User: The target is a GCN5 family acetyltransferase from Actinomycetes: MTWETHPVTPDRFEDFADVVNRTRRANHCWCLSHRLRAAEIDELGGGSREQAMRRLCEREHPPGVVTYRDGEPVGWCNIGSRAEITRLAGSRLIRPVDDLPVWSIVCVVVRSGHRRQGVTAPLIEGAVAFAAAHGAPAVEAHPVDPPGRMDLTMSFVGTRSMFERAGFRVVGTTDAVASGMPRLVMRRDLR
The starting design is this minibinder: NEDERDLAQERLDEELLFLVQFLSRAGKSKEEIKKVVKERLKEKGFEKKEEEFYKEYGLFKPN

Modelled complex:
């Protein structure tokens, strides 16, 4: 069993699409509304959300990473510089904890049928490595802390325990909620 | 008050975006997703905000 995690460059777009929009539905969200405002999406893609996402993948910092298990794409992590994620930069709910120009994990997606098979660990580690390769001083995520097990497919934000296993620690709280629970600020320092 | 209601709407919008993402991955149609979004907005007292939500987040645009 071999794990690989790579940035979603244009040559990997179809692999990314297999994880998030396997049936290639035209009105699919393409995970853009978590990153960009509506006007930015329209400007980038000319009315096509798929084209907008393809254009993001052409940038110096693609919008995330894909994890492969034995060559099959099985997970996607939406990550970027907090400043590039304009939805996050403008959020009243998830405010910066300090002036550090962190990178932020927006969501973690495990391909249907691959849950509870250890995908999230190599996916998060690969996302952190991607940020580190681009000089990020730290990576943040905003998971929930559920009292028991929860289905992460619904939340996409992950759990405190998932990120603690990846070397993140709690550094604050937010006014955001997911699945009815407060979202935390968790940080992995790369300095 | 109005600030509390605005913040509550922002929280709901964020949860709705994740719900839309989930339903999209599950292969639900535009109409099915809109029905669920409408029901959730109604449950939270934001029934009249449906079209504003789609416009704000660039969802389901009629090109």
């Amino acid at each position: 069993m071999t794990w690989e995690t790579h940035p979603v460059t244009p040559d990997r777009f179809e692999d990314f699409a297999d994880v998030v929009n396997r049936t290639r539905r035209a009105n699919h969200c393409w995970c853009l509304s978590h990153r960009l405002r509506a006007a930015e999406i329209d400007e980038l893609g000319g009315g096509s959300r798929e084209q907008a996402m393809r254009r993001l993948c052409e940038r110096e910092h693609p919008p995330g990473v894909v994890t492969y298990r034995d060559g099959e794409p099985v997970g996607w992590c939406n990550i970027g510089s907090r400043a590039e994620i304009t939805r996050l930069a403008g959020s009243r709910l998830i405010r910066p904890v300090d002036d550090l120009p962190v990178w932020s994990i927006v969501c973690v997606v495990v391909r249907s049928g691959h849950r509870r098979q250890g995908v999230t660990a190599p996916l998060i580690e690969g996302a952190v490595a991607f940020a580190a390769a681009h000089g990020a001083p730290a990576v943040e995520a905003h998971p929930v802390d559920p009292p028991g097990r929860m289905d992460l497919t619904m939340s996409f934000v992950g759990t405190r325990s998932m990120f603690e296993r990846a070397g993140f620690r709690v550094v604050g709280t937010t006014d955001a909620v997911a699945s009815g629970m407060p979202r935390l600020v968790m940080r992995r320092d790369l300095r | 008050n109005e600030d509390e209601r605005d913040l509550a709407q922002e929280r709901l919008d964020e949860e709705l975006l994740f719900l839309v993402q989930f339903l999209s991955r599950a292969g639900k149609s535009k109409e099915e997703i809109k029905k669920v979004v409408k029901e959730r907005l109604k449950e939270k007292g934001f029934e009249k905000k449906e079209e504003e939500f789609y416009k704000e987040y660039g969802l389901f645009k009629p090109n």
How does it sit?

Advisor: Mostly along its first helix. Binder E10 and E14 form salt bridges with target R92 and R183, while binder F18, Q21, F22 and R25 gather around target F156. From the third helix, binder E56 pairs with target R87. All structures and binding outcomes here are computed predictions, not experimental measurements.

User: In round one, does the binder with D3E, Q21M and S24Q outperform the start?

Advisor: Yes, it is predicted to, and becomes the best design so far. Binder M21 gives up glutamine's hydrogen bond to target H34 but still rests against target C29 and F156. The longer Q24 adds hydrogen bonds to the backbone of target N27 and C29, plausibly helping. Position 3 makes no lasting contact.

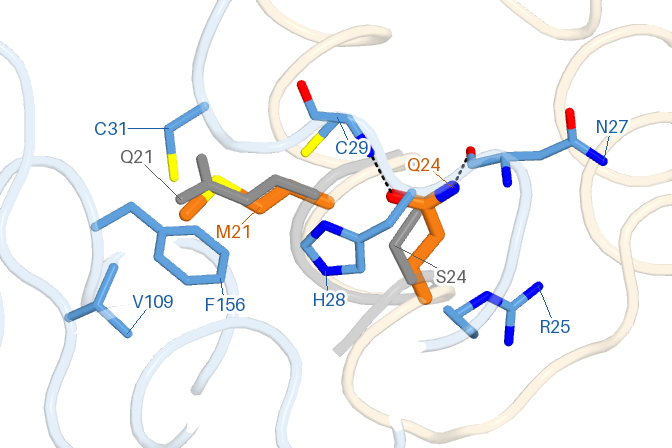
Q21M and S24Q near target N27, C29 and F156, with old side chains gray, new ones orange and target residues blue. Dashes in these pictures mark polar contacts in a single prediction; the discussion ignores those that don't recur across predictions.

User: Does binding get worse or better with F18D, M21Q and R25M?

Advisor: Worse, by prediction, so they are dropped. Binder D18 hydrogen-bonds to target H34 but loses the ring's packing against target F156 and V157. Binder Q21 regains its hydrogen bond, while M25 trades backbone hydrogen bonds for nonpolar contact. Placing a charge beside a greasy patch may be the cost.

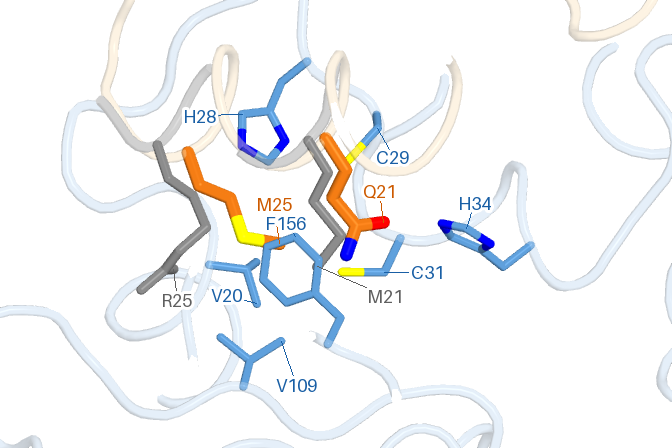
R25M and M21Q near target V20, H34 and F156.

User: Classify the effect of L17V, M21Q and R25F on binding.

Advisor: Unchanged in the model, so the best design so far stands. Binder V17 keeps target H34 but loses S33, and Q21 again bonds to that histidine. Binder F25 lies against target V20, H28, C31, V109 and F156, perhaps offsetting arginine's lost hydrogen bonds.

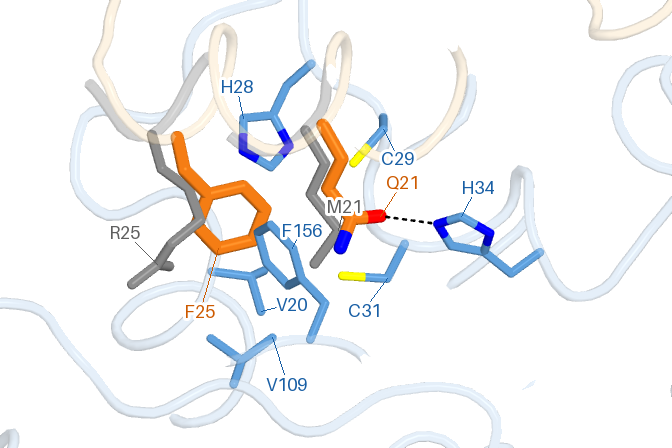
R25F and M21Q near target V20, C31, V109 and F156.

User: How do D6P, E10A, R11K and E14D look?

Advisor: Unremarkable, with predicted binding unchanged, and none is kept. Binder A10 loses the salt bridge to target R92, K11 loses the hydrogen bond to target D175, and D14 still pairs with target R183. P6 only grazes the target. The lost bonds appear dispensable here.

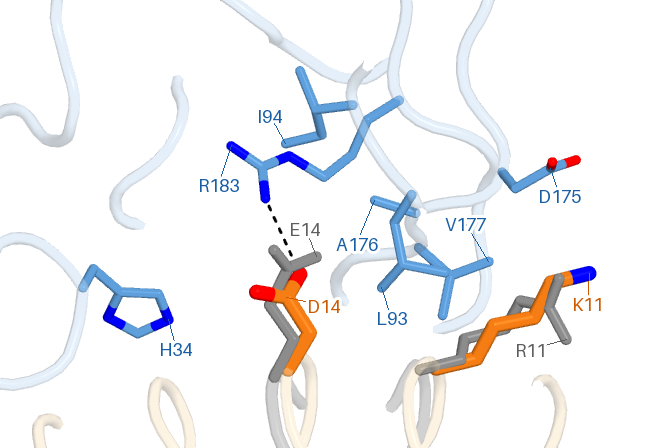
E14D and R11K near target L93, D175 and R183.

User: Does the variant with L7M, F18I and R25T outperform the best design so far?

Advisor: No, they are predicted to perform alike, so nothing carries forward. Binder M7 touches target R92 as leucine does. The smaller I18 retains only target V157, and T25 only target F156, suggesting that neither original side chain is essential.

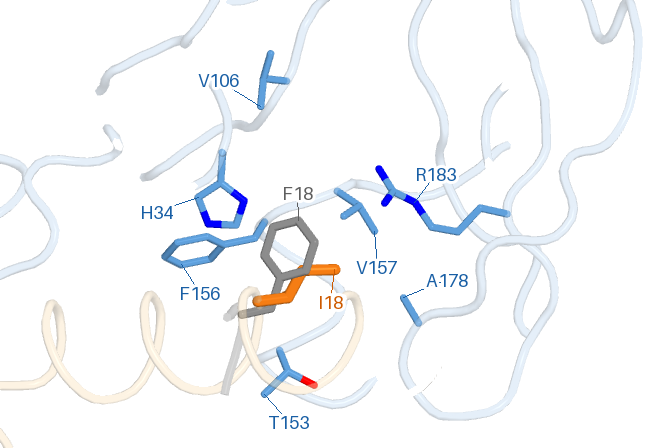
F18I near target H34, F156 and V157.

User: Is binding worse or better with E14W, F18P and K30Q?

Advisor: Better, the model predicts, and all three are kept. Binder W14 exchanges the salt bridge with target R183 for packing against target R87, L88, I94 and A176. Its broad ring likely suits that largely nonpolar surface. Binder P18 loses nearly all contact, while Q30 gains a hydrogen bond to target N27. The credit cannot be divided.

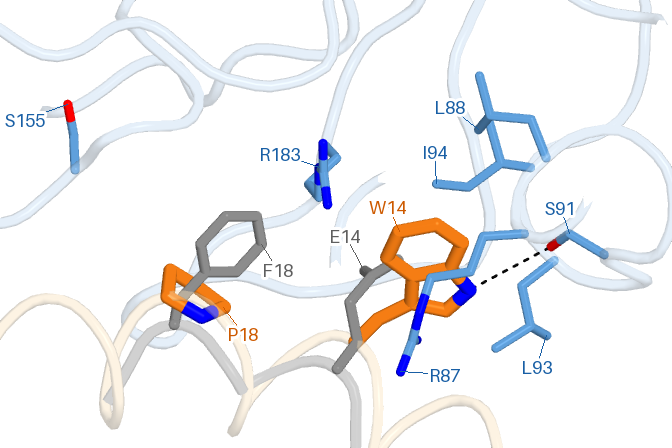
E14W and F18P near target R87, L88, I94 and R183.

User: How would you classify E3M, Q24E, K28A and F60L?

Advisor: Predicted binding is unchanged, and they are set aside. Binder E24 hydrogen-bonds to target H28 and C29, holding the same loop as glutamine. Binder 28 bonds to target R25 through its backbone, which alanine preserves. Positions 3 and 60 hardly engage either way.

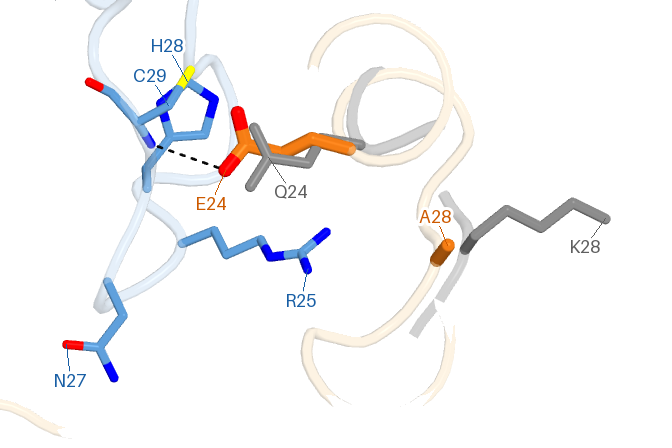
Q24E and K28A near target R25, H28 and C29.

User: How do L17S, G58H and N63T look?

Advisor: Poor; predicted binding deteriorates, so they are discarded. Binder S17 loses most of leucine's contact with target S33 and H34, and T63 stays clear. Binder H58 adds contact with target N27 and R49. Serine may be too small, or the binder's loop may need glycine's flexibility.

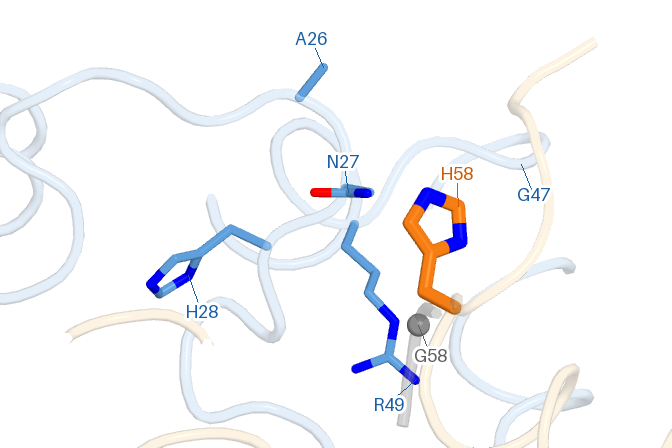
G58H near target N27 and R49.

User: Does the variant with E15R, F22N, Q24E and I33R outperform the best design so far?

Advisor: No, it is predicted to underperform badly and is dropped. The binder shifts position. Its R15 meets target V177, but N22 loses the ring's packing on target T153, and E24 leaves the backbone of target N27 to pair with target R49. Binder R33 sits near that same arginine. Repulsion and lost packing are plausible causes, since Q24E is tolerated in round seven.

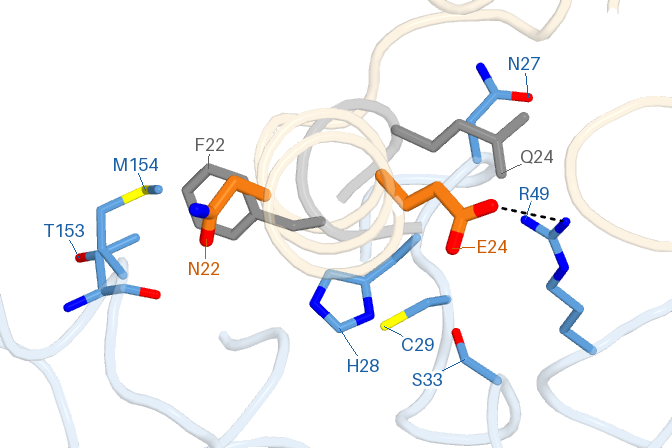
Q24E and F22N near target C29, R49 and T153, with the old binder laid onto the new pose.

User: Do D6E, L17I, K55Y and Y57L make binding worse or better?

Advisor: Better, by prediction, giving a new best design so far. The longer binder E6 reaches target R92 for a salt bridge. Binder I17 keeps target S33 and H34 and adds R87. Binder Y55 retains target A38 and gains packing and a hydrogen bond with target D42. Position 57 remains peripheral. Any of these gains could contribute.

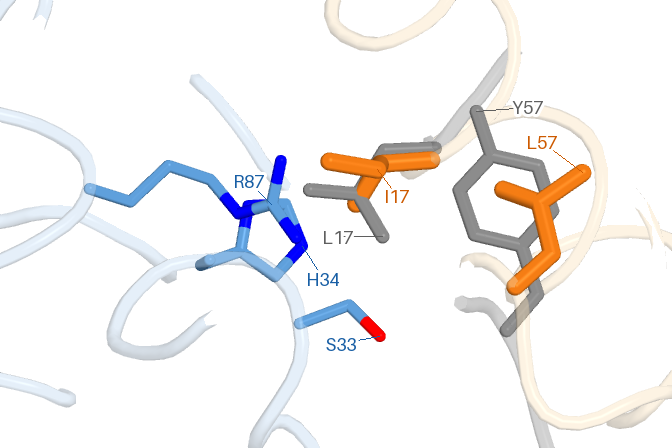
L17I and Y57L near target S33, H34 and R87.

User: Classify R11K, R25M and E56D.

Advisor: Unchanged in the model, so none is adopted. Binder K11 loses its bond to target D175 but stays against L93. Binder M25 gives up backbone hydrogen bonds but removes a positive charge near target R115, possibly an even trade. Binder D56 keeps the salt bridge to target R87 and adds one to R37.

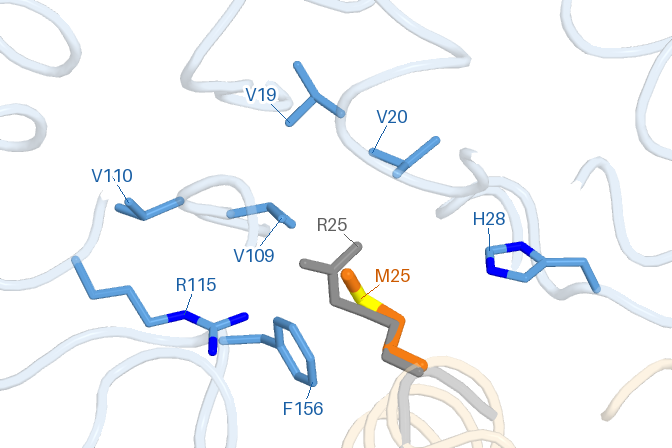
R25M near target V20, V109, R115 and F156.

User: How do M21L, K28I and Q30E look?

Advisor: Unremarkable: predicted binding holds level, and they are left out. Binder L21 keeps target F156 but loses C29, C31 and C107, while E30 loosens from target N27. Binder I28 preserves the backbone bond. The contacts don't explain why these losses are tolerated.

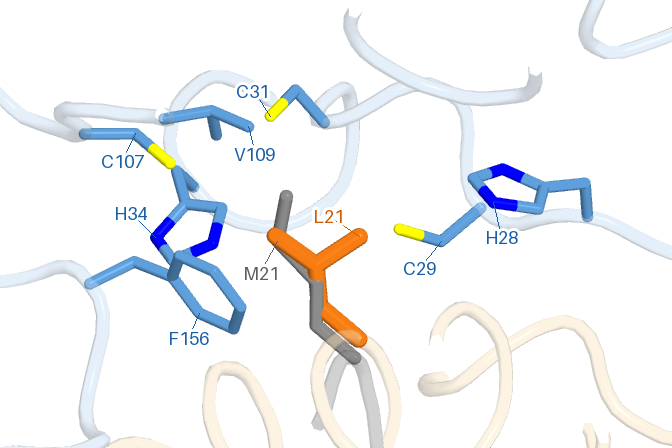
M21L near target C29, C31, C107 and F156.

User: Does the variant with E3K, R11L and W14F outperform the best design so far?

Advisor: No, it falls far behind in the prediction and is discarded. Binder K3 loses the salt bridge that E3 now makes with target R92. Binder L11 lets go of target L93 and D175, and the smaller F14 no longer reaches target R87 or L88. Together, these losses probably loosen this end of the helix.

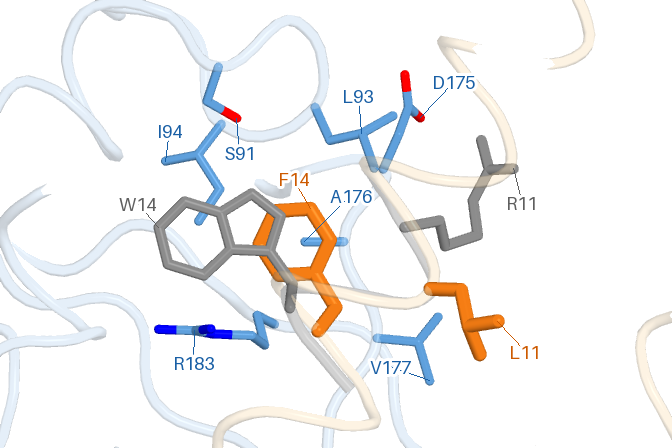
W14F and R11L near target L93, I94, D175 and A176.

User: Is binding worse or better with E15M, M21I and E56K?

Advisor: Much worse, the model predicts, so they are dropped. Binder M15 only brushes target V177, and I21 loses target C31 and C107. Binder K56 loses the salt bridge to target R87 and the packing on R37 and A38. Because M21L tolerates similar losses, the charge reversal is the likelier cause, though it is not isolated.

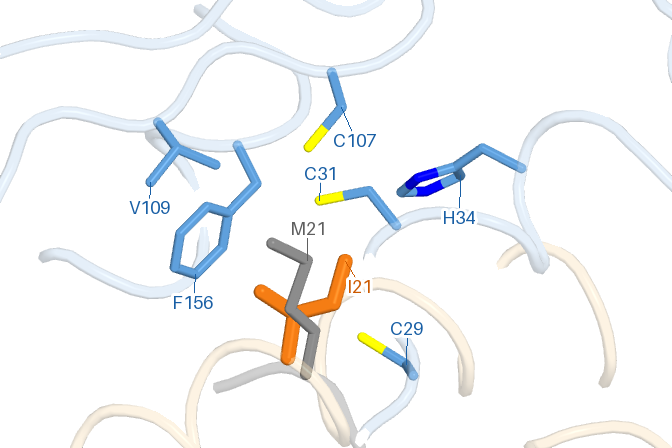
M21I near target C29, C31, C107 and F156.

User: Classify D13Q, R25M and E56D.

Advisor: Unchanged by prediction, so the best design so far stays. Binder 13 remains marginal, M25 lies against target V109 and F156, and D56 holds the salt bridge to target R87. Charge seems to matter more than length at 56.

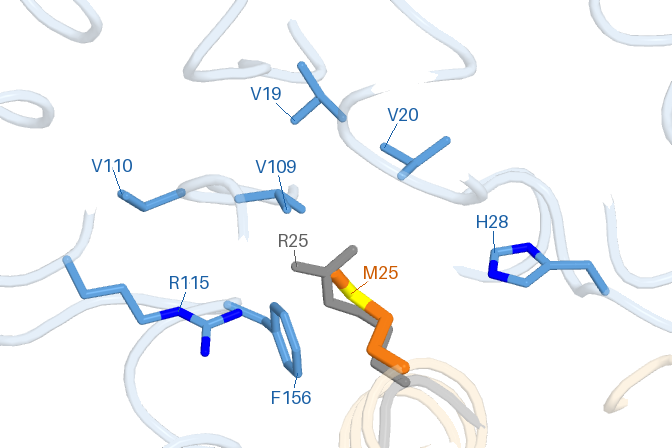
R25M near target V109, R115 and F156.

User: Which design is best overall, and what does this target want?

Advisor: The round ten design, which includes the mutations from rounds one and six: NEEERELAQERLDWELIPLVMFLQRAGKSQEEIKKVVKERLKEKGFEKKEEEFYYELGLFKPN
It is predicted to bind far better than the start, with a confidently modelled interface.

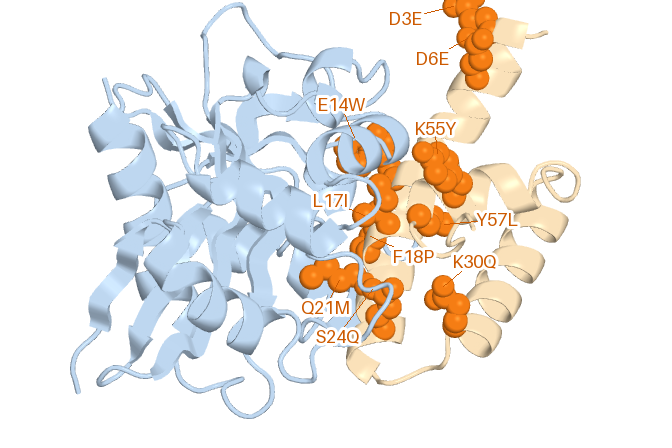
The final complex, with the target pale blue, the binder pale orange and side chains that differ from the start as orange spheres.

Because mutations come in groups, individual preferences are inferences. Along the binder's first helix, the predictions favor tryptophan at 14 against target L88 and I94, a branched nonpolar residue at 17 against target H34, methionine or leucine at 21 against target F156, and phenylalanine at 22 against target T153. Glutamine at binder 24 suits the backbone around target N27, and acids at binder 3 and 6 complement target R92. On the third helix, they favor tyrosine at 55 beside target D42 and an acid at 56 facing target R87.

Binder positions 25 and 28 tolerate varied side chains, and 18 needs no ring. The predictions argue against positive charges at binder 3, 33 and 56, aspartate at 18, shrinking 17 or 22 to small polar residues, and weakening the contacts at 11 and 14 together.